Target, a RidA family protein from Bacteroidota: METQKKDTQAHGMPWEAQYGYAQGLKQDGTVWLSGQLGHDEHGTVVGDMETQMRQTYANIRKLLVGFDMTMGDVVDEVVFVLDIDTAFTARQKLGREVYPDPMQVPSTMIGVAGLGLPDALVEIKVVAKKPNGASS

Starting design, an 89-residue minibinder: GAKLDVLKLQLEPGVFIALKYNEEEKAYFITIDKDDKLSKYKLTFDEKTKTYSRDSKDGLSFTIKADTLHSGLDKGLALTLEQVSYTVN

Predicted starting complex, target first:
């Protein structure tokens, strides 16, 4: 039995304990986030693709600041969407707003049949990492 | 499991904060992400008021009641950042 707890984060949403997972985990200067959705502080998803994607990036930033990181530390993103055409337009706009340099971020967009919350249109999974030798 | 003693907030579109206890320093710290620039400050505990705070001549100050932090609620947070004040109700 391990005696060391991992460094994890949560949003505090009821489904986290019900389903049983962490929103993010930090180990050795790397942070893995679970796929993030565009829910507000009450756990509700509303709005069109751009509105939801904006909230999704805000939820990512909430977890990252809890790990002493910014969007500038993101080294990979995967964007899962119900509709690629509206998501591509939204991502093109929002990527320039949320990343200090979007050309430093690998990005994959994938169309999917469904997502884990009602009315969800987009889910974004990121990995963030400090360079070697940076403090955690 | 989720950590219930870490408070995370978005104060405006480009400003995010987290309050977290540092076991090595035995103190709460506030981390601020403002427009992708991180800063981090140690908070001082006042036993009379039961508050964690920082006051600085640079116009950057924070105050939160200990009960607010321990309960996981964001109410009662007062923050002044570059002469702009925030109060979370």
């Amino acid at each position: 039995m391990e005696t060391q707890k991992k460094d994890t984060q949560a949003h505090g949403m009821p489904w986290e304990a019900q389903y049983g997972y962490a929103q993010g985990l930090k180990q050795d200067g790397t942070v893995w986030l679970s796929g993030q959705l565009g829910h507000d502080e009450h756990g509700t998803v509303v709005g069109d693709m751009e509105t939801q994607m904006r909230q999704t990036y805000a939820n990512i930033r909430k977890l990252l600041v809890g790990f002493d990181m910014t969007m500038g530390d993101v080294v990979d993103e995967v964007v899962f969407v119900l509709d690629i055409d509206t998501a591509f337009t939204a991502r093109q706009k929002l990527g320039r707003e949320v990343y200090p340099d979007p050309m430093q971020v690998p990005s994959t967009m994938i169309g999917v049949a469904g997502l884990g919350l009602p009315d969800a249109l987009v889910e974004i999974k990121v990995v963030a990492k400090k360079p070697n030798g940076a403090s955690s | 499991g989720a950590k219930l003693d870490v408070l995370k907030l978005q104060l405006e579109p480009g400003v995010f904060i987290a309050l977290k206890y540092n076991e090595e320093e035995k103190a709460y710290f506030i981390t601020i992400d403002k427009d992708d620039k991180l800063s981090k400050y140690k908070l001082t505990f006042d036993e009379k008021t039961k508050t964690y705070s920082r006051d600085s001549k640079d116009g950057l100050s924070f105050t939160i009641k200990a009960d607010t932090l321990h309960s996981g609620l964001d109410k009662g947070l007062a923050l002044t950042l570059e002469q702009v004040s925030y109060t979370v109700n």

The site centres on a target helix bearing positively charged Arg61 and Lys62 and hydrophobic Val65. Nearby target loops supply Gln9, Asp68, Met69, Thr70 and Pro100. The binder meets this surface mainly with side chains from four strands.

All structures and binding changes here are computed predictions rather than measurements. Each round edits the working design, meaning the best so far, and is judged against it.

## Round 1

Problem: Does changing binder Lys8 to Thr, Asp33 to Thr and Asp36 to Asn enhance binding?

Solution: Yes, predicted binding improves, and all three edits enter the working design. In a binder loop, Asn36 stays against target Pro100 and adds hydrogen bonds to the backbone of target Met71 and Val98. On strand 1, Thr8 gives up lysine's hydrogen bonds to target Gln9 and Ala10 and rests against target Lys62 and Val65. On strand 3, Thr33 loses a salt bridge to target Arg61. The new backbone bonds may outweigh these losses, though this round isolates no edit.

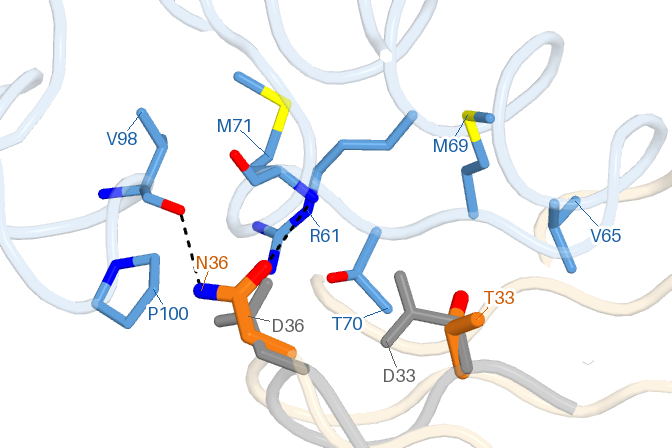
Asp36 to Asn and Asp33 to Thr near target Arg61, Met71 and Val98, with old side chains gray, new ones orange and target residues blue. In every panel, a dashed line is a polar contact in that particular model; some don't hold up in repeat predictions, and the text doesn't count them.

## Round 2

Problem: I'm worried that Ile17 to Leu, Thr31 to Tyr and Asn36 to Gln might wreck binding. Should I be?

Solution: Yes, binding is predicted to worsen sharply, and the variant cannot be placed reliably. Binder Ile17 only grazes target Val65, but binder Thr31 hydrogen-bonds to target Asp68. Bulky tyrosine could disrupt that bond, while the longer glutamine could overshoot asparagine's backbone partners.

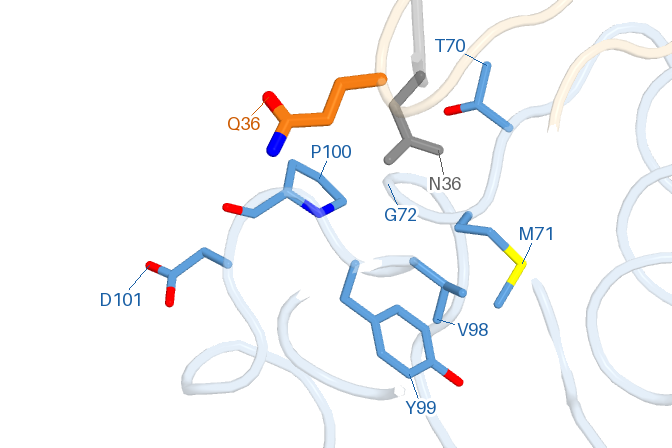
Asn36 to Gln, overlaid on the earlier pose, near target Met71, Val98 and Pro100.

## Round 3

Problem: What is the expected outcome of Gln10 to Arg, Ile17 to Val and Ala18 to Gln?

Solution: Probably much weaker binding, with no dependable model of the complex. Binder Gln10 and Ile17 hardly reach the target, whereas Ala18, on strand 2, sets its methyl group against target Val65. Glutamine may crowd that spot, and arginine may be unwelcome beside the positively charged helix.

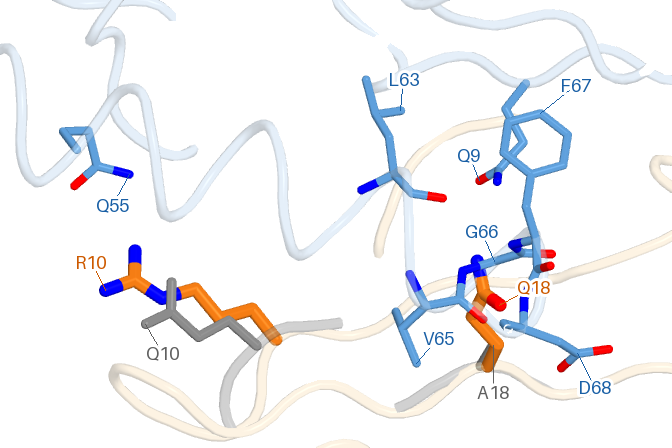
Ala18 to Gln and Gln10 to Arg, overlaid on the earlier pose, near target Gln55, Val65 and Gly66.

## Round 4

Problem: Does changing Lys3 to Arg and Leu38 to Lys enhance binding?

Solution: No, predicted binding falls steeply, and the binder's placement becomes uncertain. Binder Lys3 has no lasting target contact, but Leu38, on strand 4, lies against target Asp68, Met69 and Thr70. Replacing that hydrophobic packing with a flexible, charged side chain is the likelier cause.

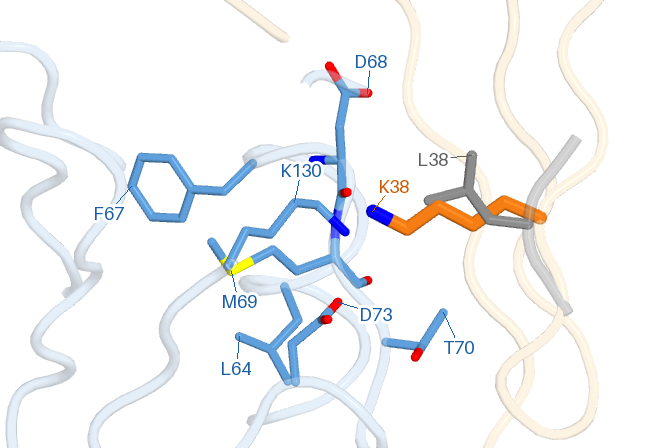
Leu38 to Lys, overlaid on the earlier pose, near target Asp68, Met69 and Thr70.

## Round 5

Problem: Should I worry that Ala18 to Thr might wreck binding?

Solution: Yes, this edit alone makes predicted binding far worse, leaving no reliable pose. Threonine branches right beside the backbone, so it probably cannot fit where alanine meets target Val65.

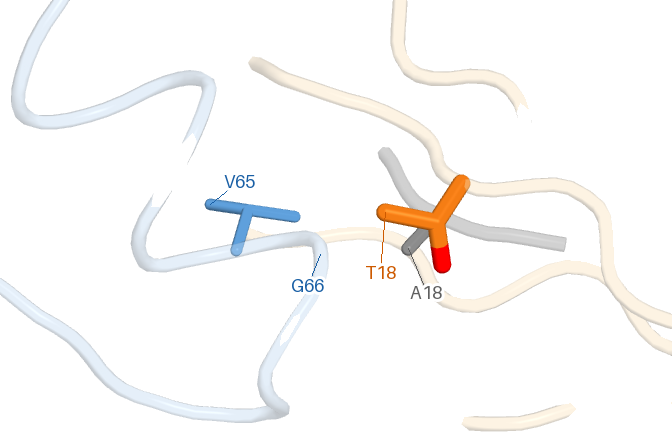
Ala18 to Thr beside target Val65 and Gly66.

## Round 6

Problem: What is the expected outcome of Leu9 to Phe?

Solution: Probably diminished binding. On binder strand 1, both leucine and phenylalanine merely brush target Lys62, so the contacts do not explain the predicted loss.

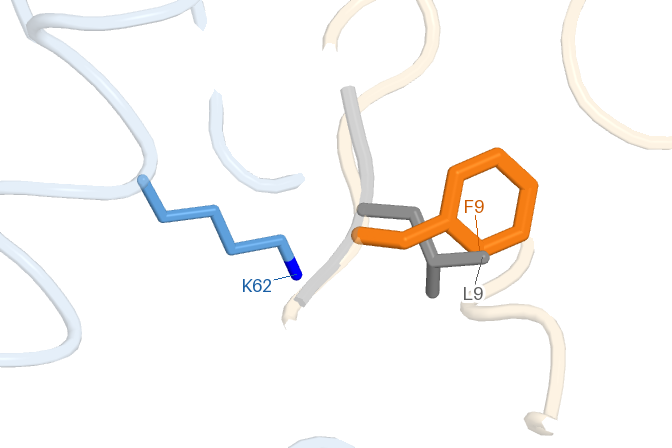
Leu9 to Phe near target Lys62.

## Round 7

Problem: Does changing Gln10 to Met, Ala18 to Val and Lys40 to Gln enhance binding?

Solution: No, computed binding is greatly reduced, and no convincing complex emerges. Valine branches like threonine and may likewise crowd target Val65. Neutral glutamine cannot keep the salt bridge from Lys40, on strand 4, to target Asp68. Binder Gln10 has only a glancing contact with target Ala58 to lose.

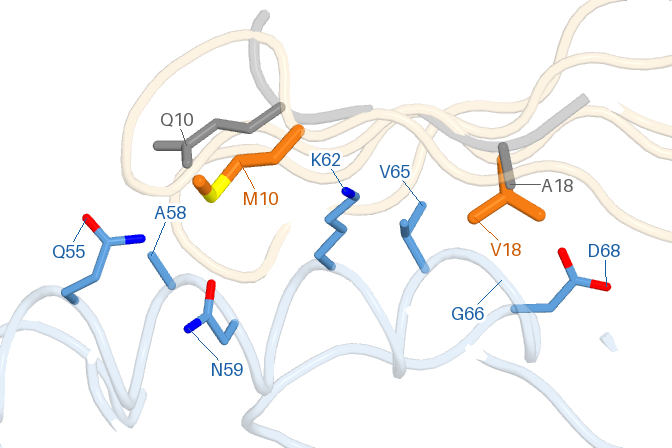
Ala18 to Val and Gln10 to Met, overlaid on the earlier pose, near target Ala58 and Val65.

## Round 8

Problem: I'm worried about Val6 to Leu, Phe16 to Val and Leu38 to Lys. Should I be?

Solution: Yes, binding is predicted to be much weaker, with no trustworthy pose. On strand 2, Phe16 spreads its ring across target Ala58, Arg61, Lys62 and Val65, a span valine probably cannot cover. The other edits may share the blame, since binder Val6 touches target Gln9 and binder Leu38 covers the loop around target Met69.

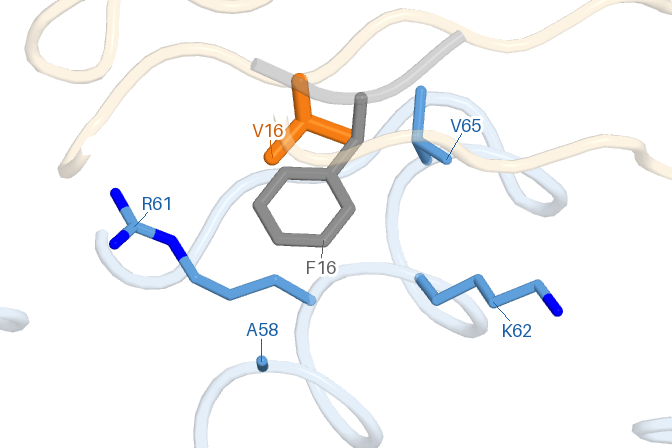
Phe16 to Val, overlaid on the earlier pose, near target Ala58, Arg61, Lys62 and Val65.

## Round 9

Problem: What is the expected outcome of Asn36 to Asp?

Solution: A large loss of binding is predicted. Aspartate still touches target Pro100, but the hydrogen bonds to the backbone of target Met71 and Val98 vanish. Asparagine's amide both donates and accepts hydrogen bonds, whereas the similarly sized, charged aspartate only accepts. That probably explains the loss and supports a role for Asn36 in round 1.

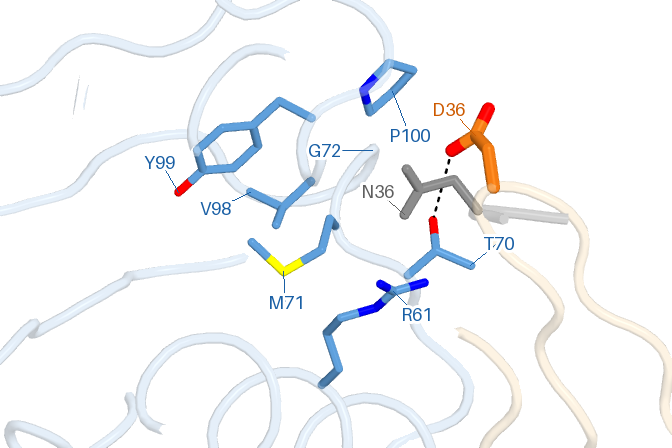
Asn36 to Asp near target Met71, Val98 and Pro100.

## Round 10

Problem: Does changing Leu9 to Gln and Lys40 to Met enhance binding?

Solution: No, it reduces predicted binding. Methionine touches target Asp68 but lacks the charge for lysine's salt bridge, while binder position 9 still just skims target Lys62. Binder Asp5 gains a salt bridge to target Lys5, and binder Asn36 reaches target Thr70, but these apparently fail to compensate.

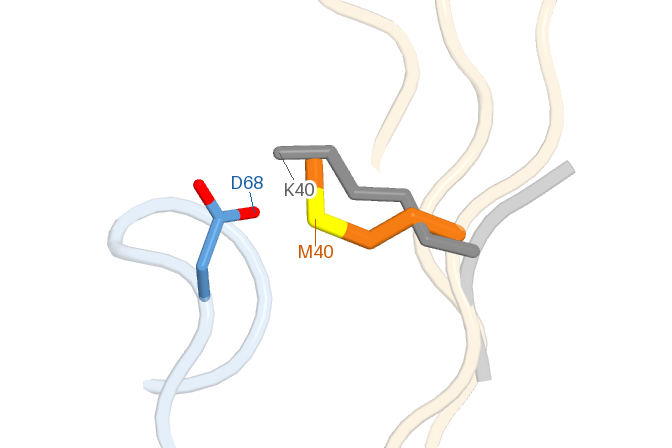
Lys40 to Met beside target Asp68.

## Round 11

Problem: Should I worry that Val6 to Glu, Ala18 to Met and Lys40 to Ala might spoil binding?

Solution: Yes, modelled binding drops severely, and the pose is unresolved. Glutamate brings charge to valine's contact with target Gln9, methionine may crowd target Val65, and alanine cannot bridge to target Asp68. Any of these could contribute.

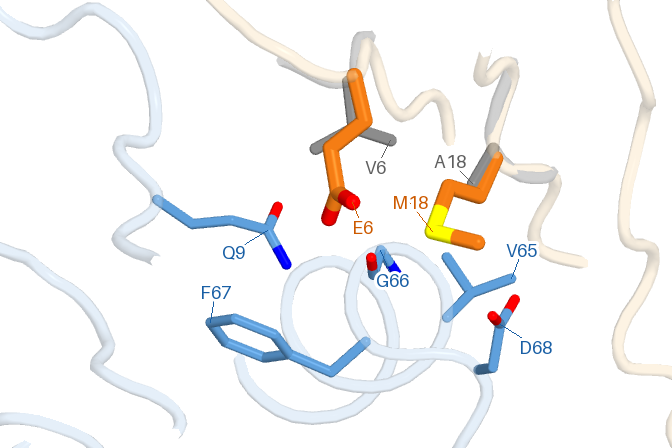
Val6 to Glu and Ala18 to Met, overlaid on the earlier pose, near target Gln9 and Val65.

## Round 12

Problem: What is the expected outcome of Ala78 to Pro?

Solution: Improved binding is predicted, and Pro78 joins the working design. Alanine in this binder loop only grazes target His11 and Lys62, whereas proline settles against target Gly12. Binder Asn36 also gains contact with target Thr70. Proline's ring may stiffen the loop while fitting closely against glycine, which has no side chain in the way.

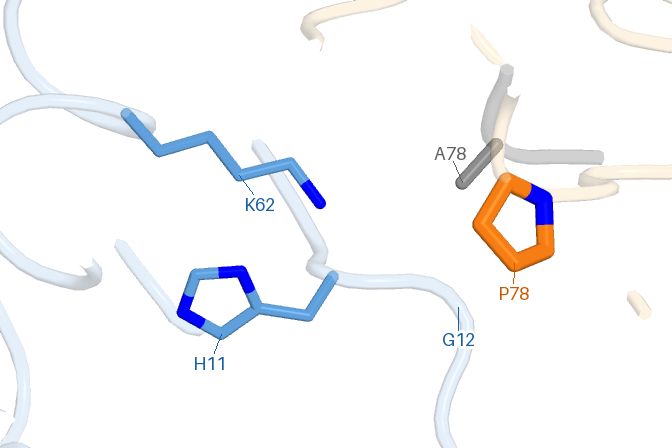
Ala78 to Pro near target His11, Gly12 and Lys62.

## Round 13

Problem: Does changing Asp5 to Pro, Phe16 to Ser and Lys40 to Leu enhance binding?

Solution: No, predicted binding is far poorer, with no credible placement. Small, polar serine is unlikely to replace phenylalanine's broad contact with the target helix, and leucine offers no charge to target Asp68. Binder Asp5 scarcely meets target Lys5, though proline could reshape its loop.

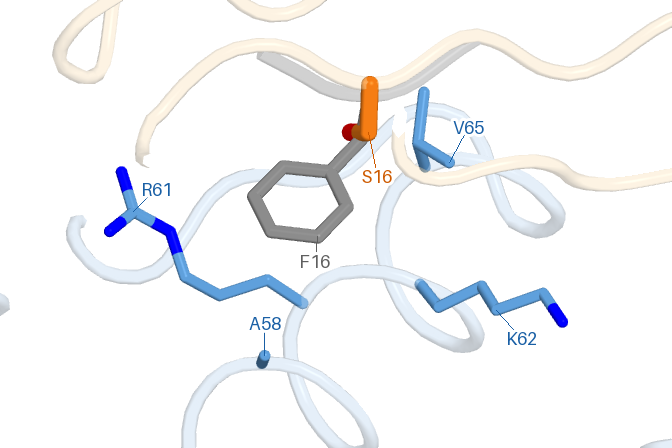
Phe16 to Ser, overlaid on the earlier pose, near target Ala58, Arg61, Lys62 and Val65.

## Round 14

Problem: I'm worried that Ala18 to Leu might wreck binding. Should I be?

Solution: Yes, binding is predicted to worsen drastically, and the complex cannot be modelled with confidence. Hydrophobic leucine should suit target Val65 chemically, so the likely trouble is its size where alanine fits.

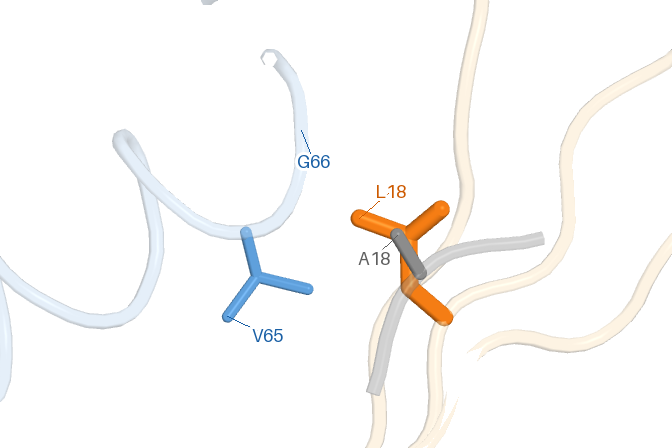
Ala18 to Leu beside target Val65 and Gly66.

## Round 15

Problem: What is the expected outcome of Phe16 to Tyr, Asn36 to Asp and Lys40 to Thr?

Solution: Binding is expected to diminish. Tyrosine keeps phenylalanine's helix contacts, but threonine loses the salt bridge to target Asp68. This time aspartate hydrogen-bonds to target Thr70 and the backbone of target Met71 and Gly72, though it again lacks the bond to target Val98. Binder Thr31 and Thr33 also lose their packing against target Val65 and Thr70, respectively, so the cost may be spread across the interface.

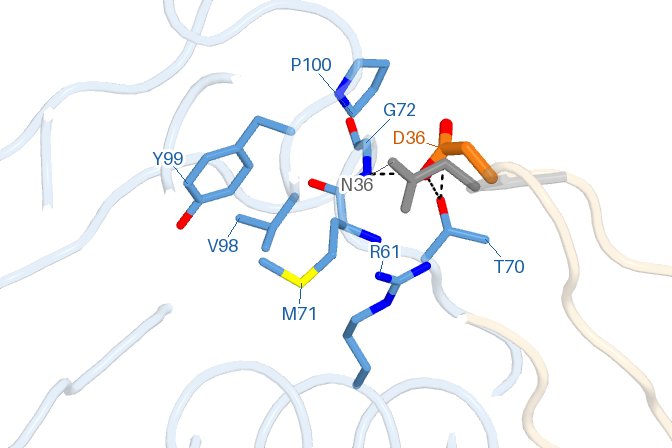
Asn36 to Asp near target Thr70, Met71, Gly72 and Val98.

## Round 16

Problem: Does changing Gly14 to Asn and Thr33 to Asp enhance binding?

Solution: Yes, it enhances predicted binding, and both edits are kept. Aspartate preserves threonine's contacts with target Val65 and Thr70, and its negative charge restores the salt bridge to target Arg61. Binder loop position 14 only brushes that arginine before and after. The salt bridge is a plausible explanation, but neither edit is tested alone.

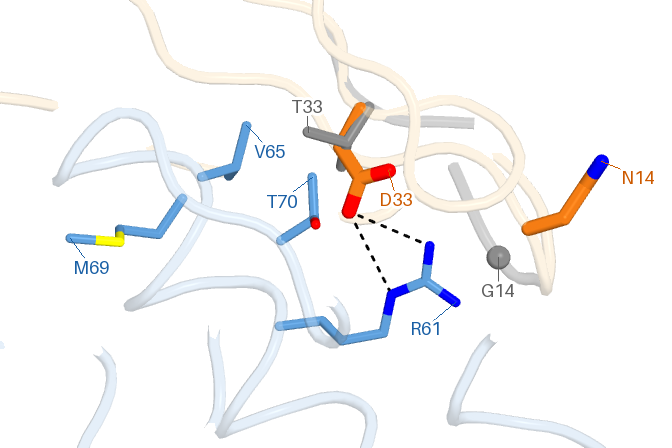
Thr33 to Asp and Gly14 to Asn near target Arg61, Val65 and Thr70.

## What the target wants

The best design overall: GAKLDVLTLQLEPNVFIALKYNEEEKAYFITIDKDNKLSKYKLTFDEKTKTYSRDSKDGLSFTIKADTLHSGLDKGLPLTLEQVSYTVN

It differs from the start by Lys8 to Thr, Gly14 to Asn, Asp36 to Asn and Ala78 to Pro, and its predicted binding is far better.

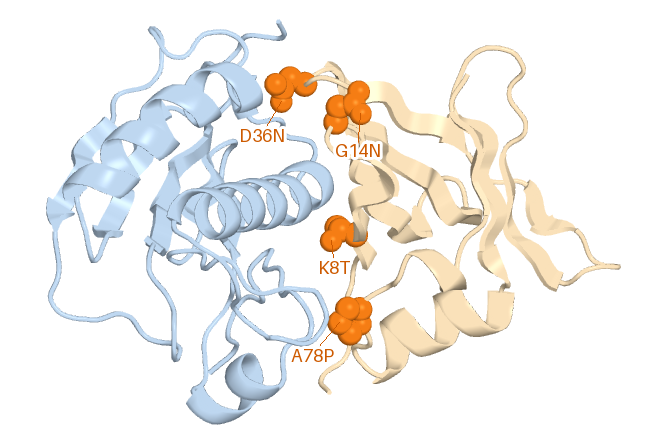
The whole final complex, with the target pale blue, the binder pale orange and side chains that differ from the start as orange spheres.

The predictions favor a binder that fits closely around target Val65 and bonds to the neighbouring loops. Single edits give the clearest support for three binder residues: small Ala18 against target Val65, the amide of Asn36 for the backbone of target Met71 and Val98, and rigid Pro78 against target Gly12.

Combined edits suggest, less firmly, an aromatic ring at binder position 16 across the helix and hydrophobic Leu38 beside target Met69. They also favor negative Asp33 facing target Arg61, with positive Lys40 and the hydroxyl of Thr31 facing target Asp68. Binder Val6 and Thr8 complete the packing.

The predictions argue most strongly against enlarging binder Ala18 or replacing Asn36 with aspartate. They also discourage changing Leu9, shrinking Phe16, putting lysine at position 38 or removing the charge of Lys40.